# Shaping a minibinder against UPF0125 protein DRR06_08270

A tyrosine sits just past the end of a strand in UPF0125 protein DRR06_08270, from Pseudomonadota, in a site that mixes nonpolar surface with charged side chains. This protein is the target of a 67-residue minibinder.

Target sequence: MNDTPESNADHKISIEVAYALPDQQKIIQLDVPPGTTAREAVRLSRIVDSFPDIDIDNATMGVFSQVLGSKGLPGPDEYRLLARDRVEIYRPLLVDPKEVRKQRAAKARQARAEKKQGGTT

Starting binder: QNEYERAREEMYRLVIRFAEKRGIKASDVIIDGFPFQGDQSIANFEFKSGEKFFMTKELLEKEIAAQ

The predicted pose of the binder on its target:
């Protein structure tokens, strides 16, 4: 050890928060206190400023392509980040009929005259 | 051999093609993973240069076609 006692008061770890859509990606690098959880880091990143549809409280999240809260991993409120971790925010599954209708309505603004627009039922 | 493994192989090929279009050799691509979440396919990867990516399959295909 070439240092005196490790300081823990000003120590921060560098982590990333990532989100992806079919037409864009965003990766935000930030420094957080040790002990910051995955969900806390997502809030601190302010990624919802770019993607307001992210429901931070309920979104599925991962680290190193592993879903938090599955396969014995802690959930997003319990997983404490390590330096160079990337918190990955995944889109929700769109199998709910109400969500399909909402997405179809948004697409209908672009499609005007086609009777055979996909999903016409 | 299952549908998941085929999807991972397809994603790997897209990542390598994307890298090659940018002049990056396959050996300089570091794959962190391919999270599979329902019908979403995402590539989590970086180049040895430190450039980092979190791209959907659709975004990879779009970027490859644009180059």
């Amino acid at each position: 050890m070439n240092d005196t006692p490790e300081s823990n008061a000003d120590h921060k770890i560098s982590i990333e928060v990532a989100y992806a859509l079919p037409d864009q990606q965003k990766i935000i690098q930030l420094d957080v206190p040790p002990g910051t959880t995955a969900r806390e880091a997502v809030r601190l990143s302010r990624i919802v400023d770019s993607f307001p549809d992210i429901d931070i409280d309920n979104a599925t999240m991962g680290v190193f392509s592993q879903v938090l809260g599955s396969k014995g991993l802690p959930g997003p409120d319990e997983y404490r980040l390590l330096a160079r971790d990337r918190v990955e925010i995944y889109r929700p599954l769109l199998v709910d009929p109400k969500e399909v209708r909402k997405q179809r309505a948004a697409k209908a603004r672009q499609a005007r005259a086609e009777k055979k627009q996909g999903g016409t039922t | 051999q299952n549908e998941y493994e085929r999807a991972r192989e397809e994603m790997y090929r897209l990542v390598i093609r994307f890298a090659e279009k940018r002049g990056i050799k396959a050996s300089d691509v570091i794959i962190d993973g391919f999270p599979f979440q329902g019908d979403q396919s995402i590539a989590n990867f970086e180049f040895k240069s430190g450039e980092k990516f979190f791209m959907t399959k659709e975004l990879l295909e779009k970027e490859i076609a644009a180059q």

All structures and binding outcomes here are predictions from a modelled interface, not measurements. Each variant is compared with the parent, the best design so far, and every mutation is in the binder.

## The binder's strands and second helix

What comes of tyrosine in place of Asp32 and arginine in place of Gln37? Predicted binding is about the same, so the parent stays. Tyr32 rests against target Phe64, while Arg37 keeps contact with target Tyr90 and hydrogen-bonds to target Thr60. Added contacts need not mean a net gain.

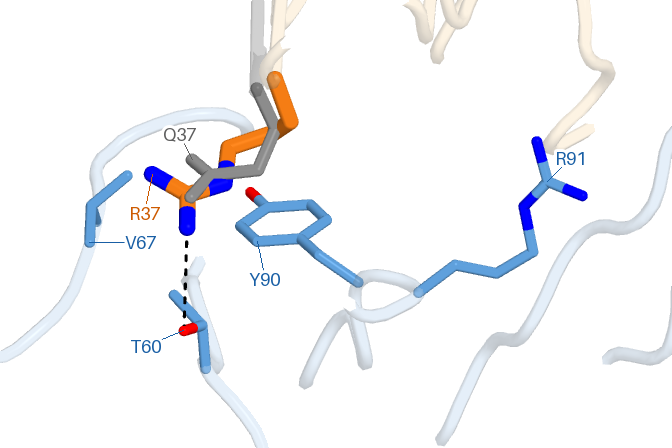
Arginine (orange) in place of Gln37 (gray), with target Thr60, Val67, Tyr90 and Arg91 in blue. Throughout, dashed lines are the polar contacts of just the one model drawn; the text follows the consensus of the predictions, so the two can differ.

How about serine in place of Asn44 and glutamate in place of Leu59? The modelled interaction gets much weaker, with no reliable pose. In the parent, Asn44 hydrogen-bonds to target Arg86 and Glu88, and Leu59 lies against target Asp23, Gln24 and Gln25. Serine may fall short, or that aspartate may repel the glutamate.

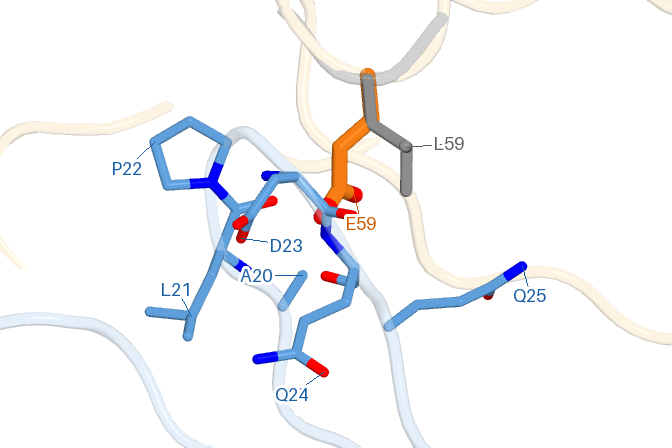
Glutamate in place of Leu59, overlaid on the parent's pose beside target Pro22 through Gln25.

What follows from valine in place of Lys52 and isoleucine in place of both Thr56 and Lys62? Binding is far less likely, by the model, and the placement is uncertain. The mutations remove Lys52's salt bridge to target Glu16 and Thr56's hydrogen bond to the backbone of target Leu21; either loss could matter.

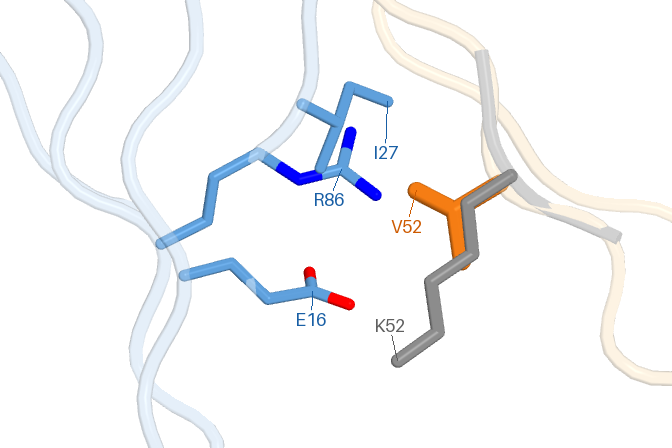
Valine in place of Lys52, overlaid on the parent's pose near target Glu16, Ile27 and Arg86.

And valine in place of Phe45, with tryptophan in place of Phe54? This variant is predicted to bind far more weakly and finds no dependable position. Phe54 nestles among target Ala18, Tyr19, Ala20, Ile27, Glu88 and Tyr90, where a larger ring may not fit.

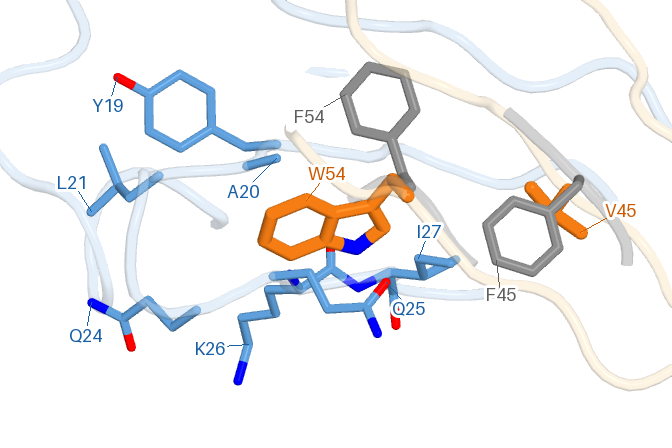
Tryptophan in place of Phe54 and valine in place of Phe45, overlaid on the parent's pose near target Tyr19, Ala20 and Ile27.

What happens with valine in place of Ile24 and arginine in place of Gln37? Expected affinity hardly moves, and neither is kept. Binder position 24 makes no lasting contact either way, while Arg37 reaches target Thr60 and Leu93 as well as Tyr90.

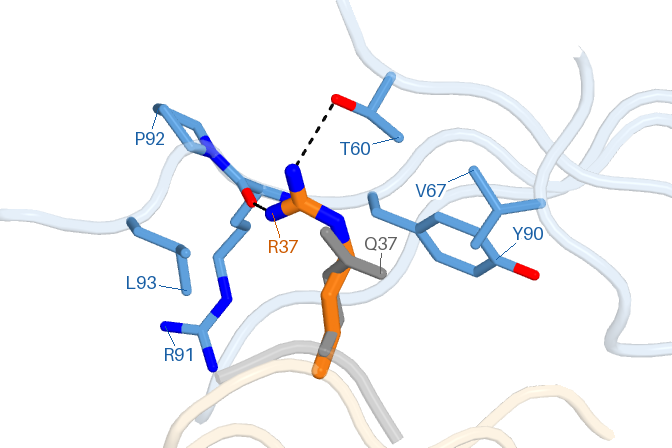
Arginine in place of Gln37, with target Thr60, Tyr90 and Leu93.

How do aspartate in place of Gln40, serine in place of Ile42 and isoleucine in place of Lys52 fare? They are expected to reduce affinity sharply, leaving the pose unresolved. Gln40's hydrogen bonds to target Arg91 are at risk, and the salt bridge to target Glu16 is again impossible.

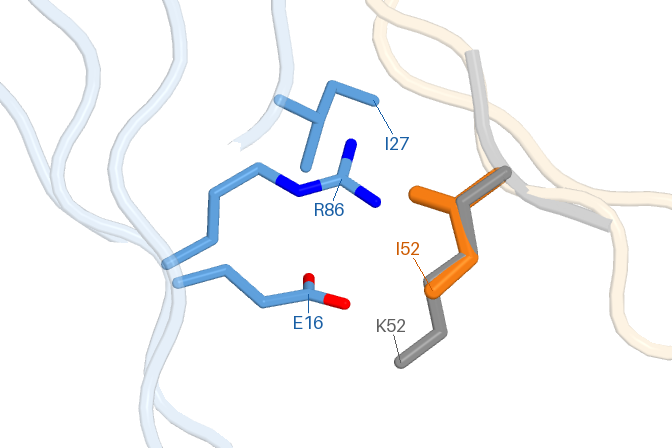
Isoleucine in place of Lys52, overlaid on the parent's pose near target Glu16, Ile27 and Arg86.

What of glutamate in place of Met55 and valine in place of Leu59? Predicted binding is much weaker, without a trustworthy pose. Met55 only grazes target Ala20 and Gln25, but a charge there may be costly, and branched valine may unsettle the binder's helix.

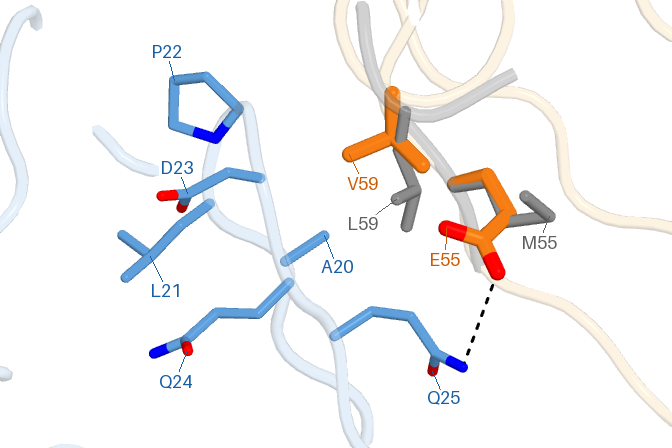
Valine in place of Leu59 and glutamate in place of Met55, with target Ala20 through Gln25.

## Around target Phe64, Ser65 and Arg86

What does tyrosine in place of Asp32 do alongside aspartate in place of Glu46? The modelled interaction gets stronger, and this variant becomes the parent. Tyr32 meets target Phe64, and Asp46 forms a salt bridge with target Arg86 that the longer glutamate lacks, although Gln40 loses its hydrogen bonds to target Arg91. Since the earlier variant with Tyr32 is neutral, Asp46 is the likelier contributor.

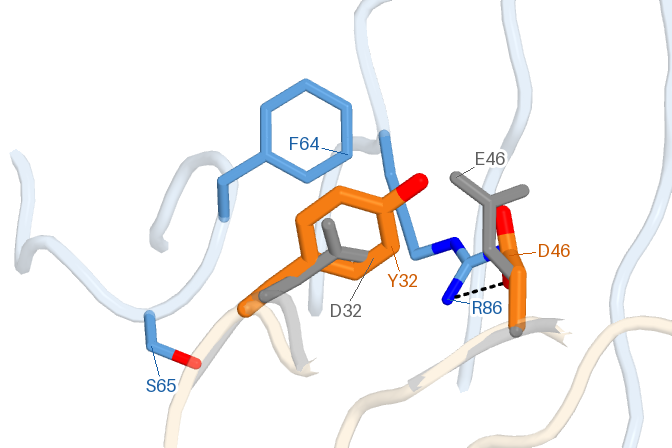
Tyrosine in place of Asp32 and aspartate in place of Glu46, with the old binder overlaid on the new pose near target Phe64, Ser65 and Arg86.

How does the binder respond to isoleucine in place of Phe34 and glycine in place of Asn44? It is predicted to bind more weakly. Glycine gives up hydrogen bonds to target Ser65, Arg86 and Glu88. That apparently outweighs new ones from Ile34's backbone to target Ser65 and from Gln40 to target Arg91.

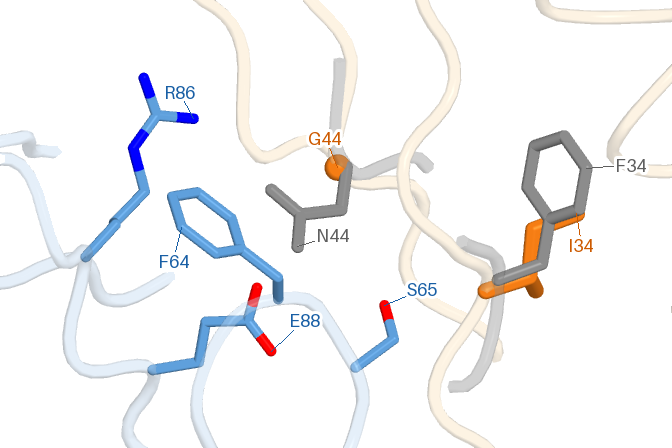
Glycine in place of Asn44 and isoleucine in place of Phe34, with target Ser65, Arg86 and Glu88.

What about arginine in place of Gly33 and methionine in place of Leu59? Expected affinity falls steeply. Arg33's backbone bonds to target Ser65, but binder Pro35 leaves target Ser65 and Tyr90 for Val67, suggesting a shifted first strand. Met59 also lacks leucine's contact with target Gln24.

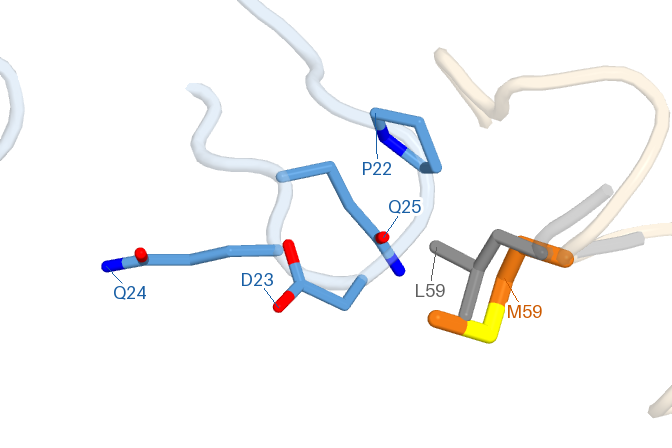
Methionine in place of Leu59, with target Pro22 through Gln25.

Where do tryptophan in place of Asn44, tyrosine in place of Phe45 and glutamine in place of Glu58 lead? The model finds binding far less likely and cannot settle on a pose. Phe45 and Glu58 only brush the target, so suspicion falls on bulky tryptophan displacing Asn44's hydrogen bonds.

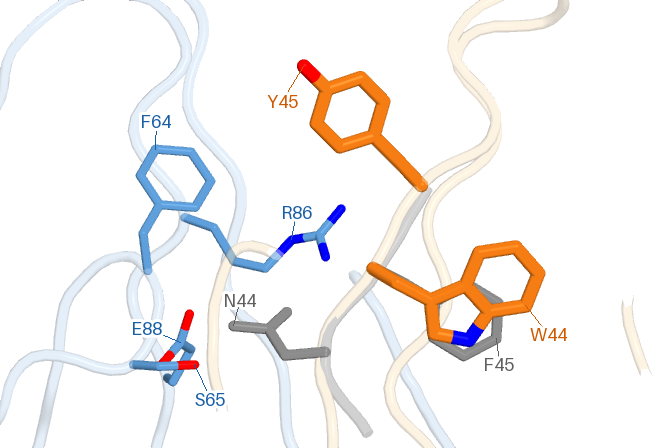
Tyrosine in place of Phe45 and tryptophan in place of Asn44, overlaid on the parent's pose near target Phe64, Arg86 and Glu88.

## Along target Ala18 to Ile27

What results from glutamate in place of Asp46 and alanine in place of Phe54? The modelled interaction gets weaker. Ala54 keeps the backbone hydrogen bond to target Gln25 but loses the ring's broad packing, and the salt bridge to target Arg86 disappears. Both losses probably contribute.

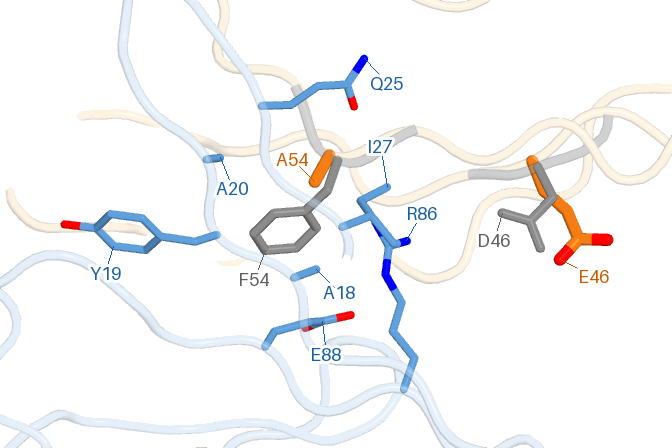
Alanine in place of Phe54 and glutamate in place of Asp46, with target Ala18, Ala20, Gln25 and Arg86.

And tryptophan in place of Asp39, with arginine in place of Leu59? Predicted binding holds level, so the parent stands. Trp39 reaches target Asp96, while Arg59 merely skims target Pro22 through Gln25 and Phe54 loses its backbone hydrogen bond. Gain and loss may cancel.

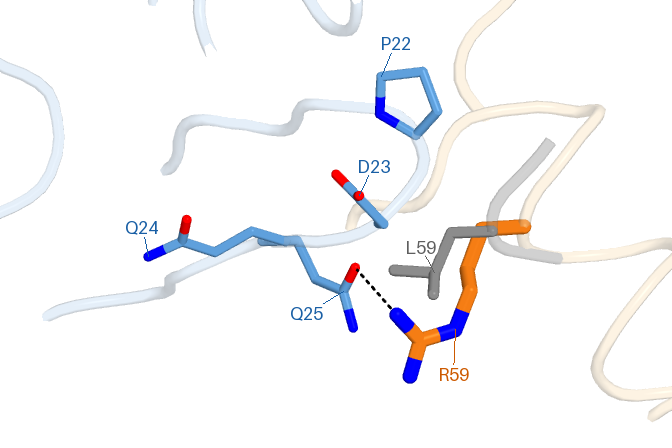
Arginine in place of Leu59, with target Pro22 through Gln25.

## From target Arg86 to Leu93

What is the effect of leucine in place of Pro35 and threonine in place of Asn44? The variant is predicted to bind much more tightly, and both mutations carry forward. Leu35 retains contact with target Tyr90. Thr44 keeps only the hydrogen bond to target Glu88 but adds packing against target Phe64, as suits a side chain with both hydroxyl and methyl groups. The backbones of binder Gly33 and Phe34 now bond to target Ser65, perhaps because removing proline frees the strand, and Gln40 regains its bond to target Arg91's backbone.

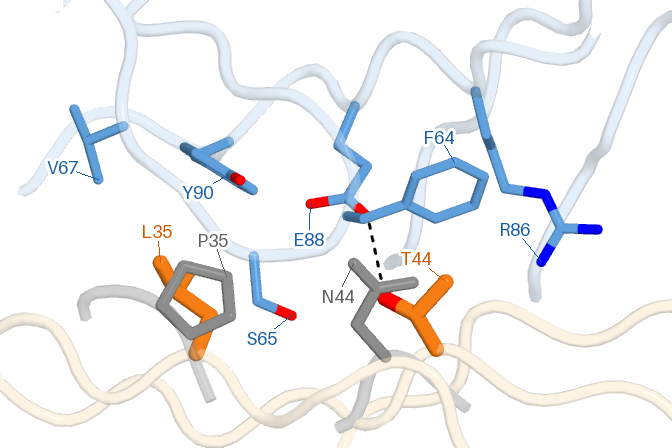
Threonine in place of Asn44 and leucine in place of Pro35, with target Phe64, Ser65, Glu88 and Tyr90.

How do glutamate in place of Gln37 and tyrosine in place of Asp46 compare? They are expected to reduce affinity greatly. Glu37 makes only glancing contact, Tyr46 forfeits the salt bridge to target Arg86, and the new backbone bonds to target Ser65 vanish.

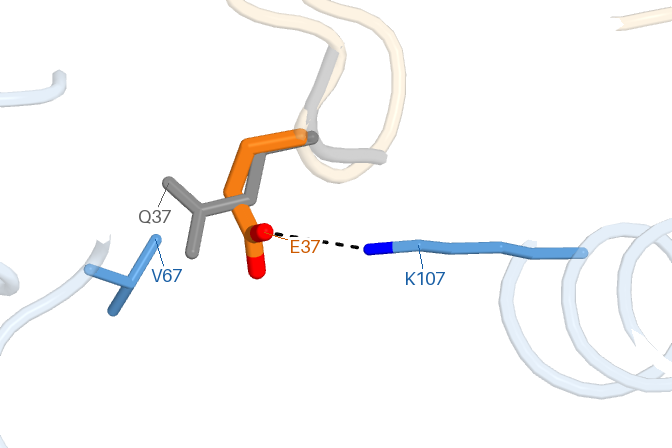
Glutamate in place of Gln37, with the old binder overlaid on the new pose near target Val67 and Lys107.

What of alanine in place of Asp46 and leucine in place of Phe54? Modelled binding weakens drastically, with no convincing pose. Alanine cannot pair with target Arg86, and leucine may fill the ring's space poorly.

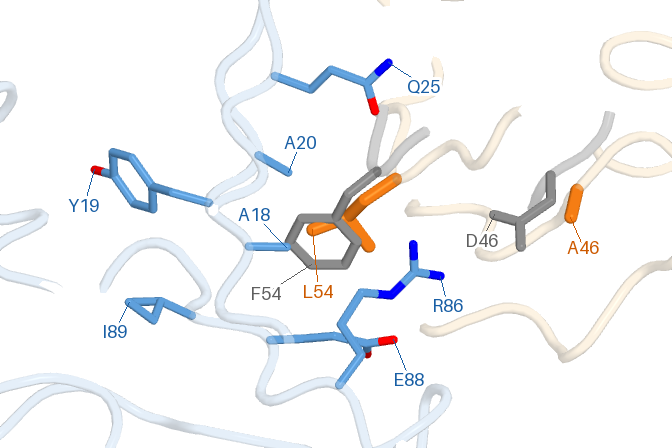
Leucine in place of Phe54 and alanine in place of Asp46, with target Ala18, Ala20, Arg86 and Glu88.

What happens with valine in place of Glu3 and proline in place of Asp46? The variant is far less likely to bind, by the model, and its position is unclear. Glu3 has no lasting target contact, which points toward proline removing the salt bridge and perhaps distorting the strand.

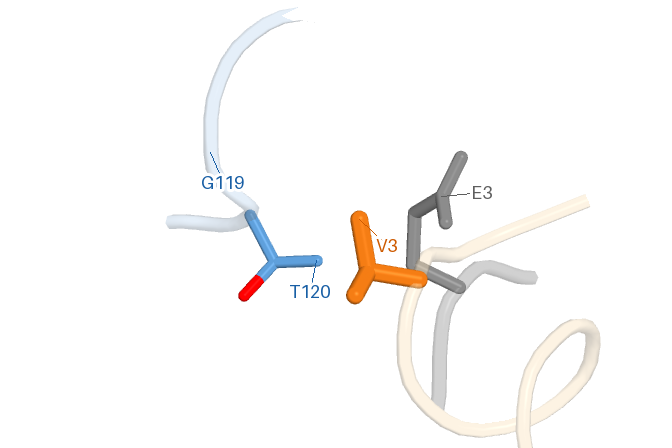
Valine in place of Glu3, overlaid on the parent's pose with target Gly119 and Thr120.

What comes of arginine in place of Gln37, leucine in place of Ile42 and histidine in place of Phe53? The modelled interaction gets stronger, and all are kept. Arg37 lies along target Thr60, Tyr90 and Leu93, hydrogen-bonding to Thr60 and the backbone of target Arg91. Leu42 presses against target Tyr90, and His53 bonds to target Gln25 and, through its own backbone, to target Arg86. The replaced residues only graze the target, so any could contribute, even as Phe54 loses contact with target Ile27.

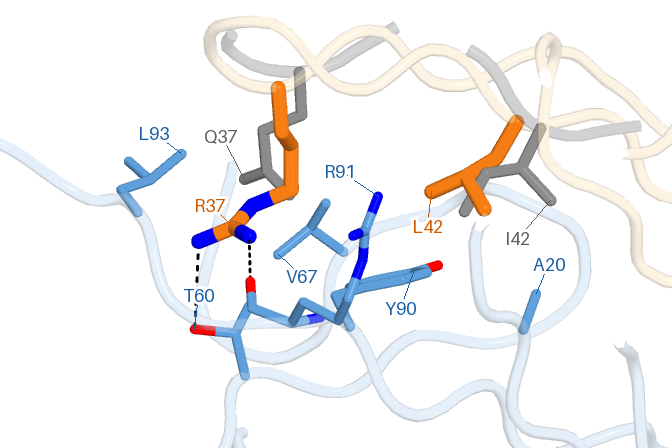
Arginine in place of Gln37 and leucine in place of Ile42, with target Thr60, Tyr90, Arg91 and Leu93.

## The whole interface

That variant is the best overall, with a confidently modelled interface, and is predicted to bind far more tightly than the starting binder.

Final binder: QNEYERAREEMYRLVIRFAEKRGIKASDVIIYGFLFRGDQSLATFDFKSGEKHFMTKELLEKEIAAQ

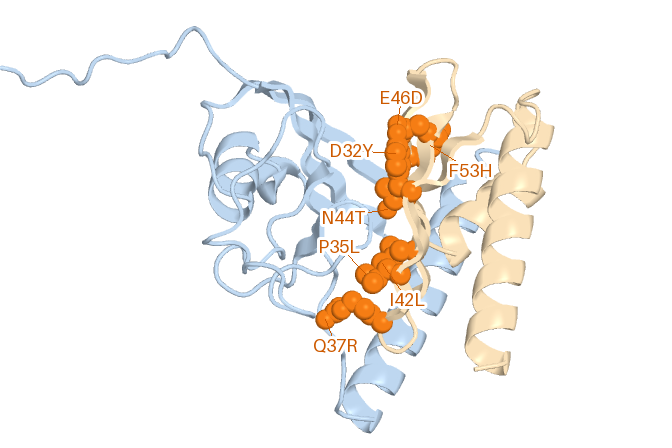
The final complex, with the target pale blue, the binder pale orange and side chains that differ from the start as orange spheres.

Because mutations come in groups, preferences at single positions are inferences. The predictions favor phenylalanine at binder position 54, against target Ala18 through Ala20, with leucines at binder positions 35 and 42 around target Tyr90. They also favor matched charges: a short acid at binder position 46 for target Arg86, and lysine at 52 for target Glu16.

Small polar side chains suit binder positions 44 and 56, where threonines bond to target Glu88 and the backbone of target Leu21. The binder's Tyr32, Arg37, Gln40, His53 and Leu59 extend the contact, though variants with Arg37 do not always gain, and one with Arg59 holds level.

The predictions disfavor giving up either salt bridge, resizing Phe54, putting glycine, serine or tryptophan at binder position 44, and disturbing the binder's first strand where it meets target Ser65.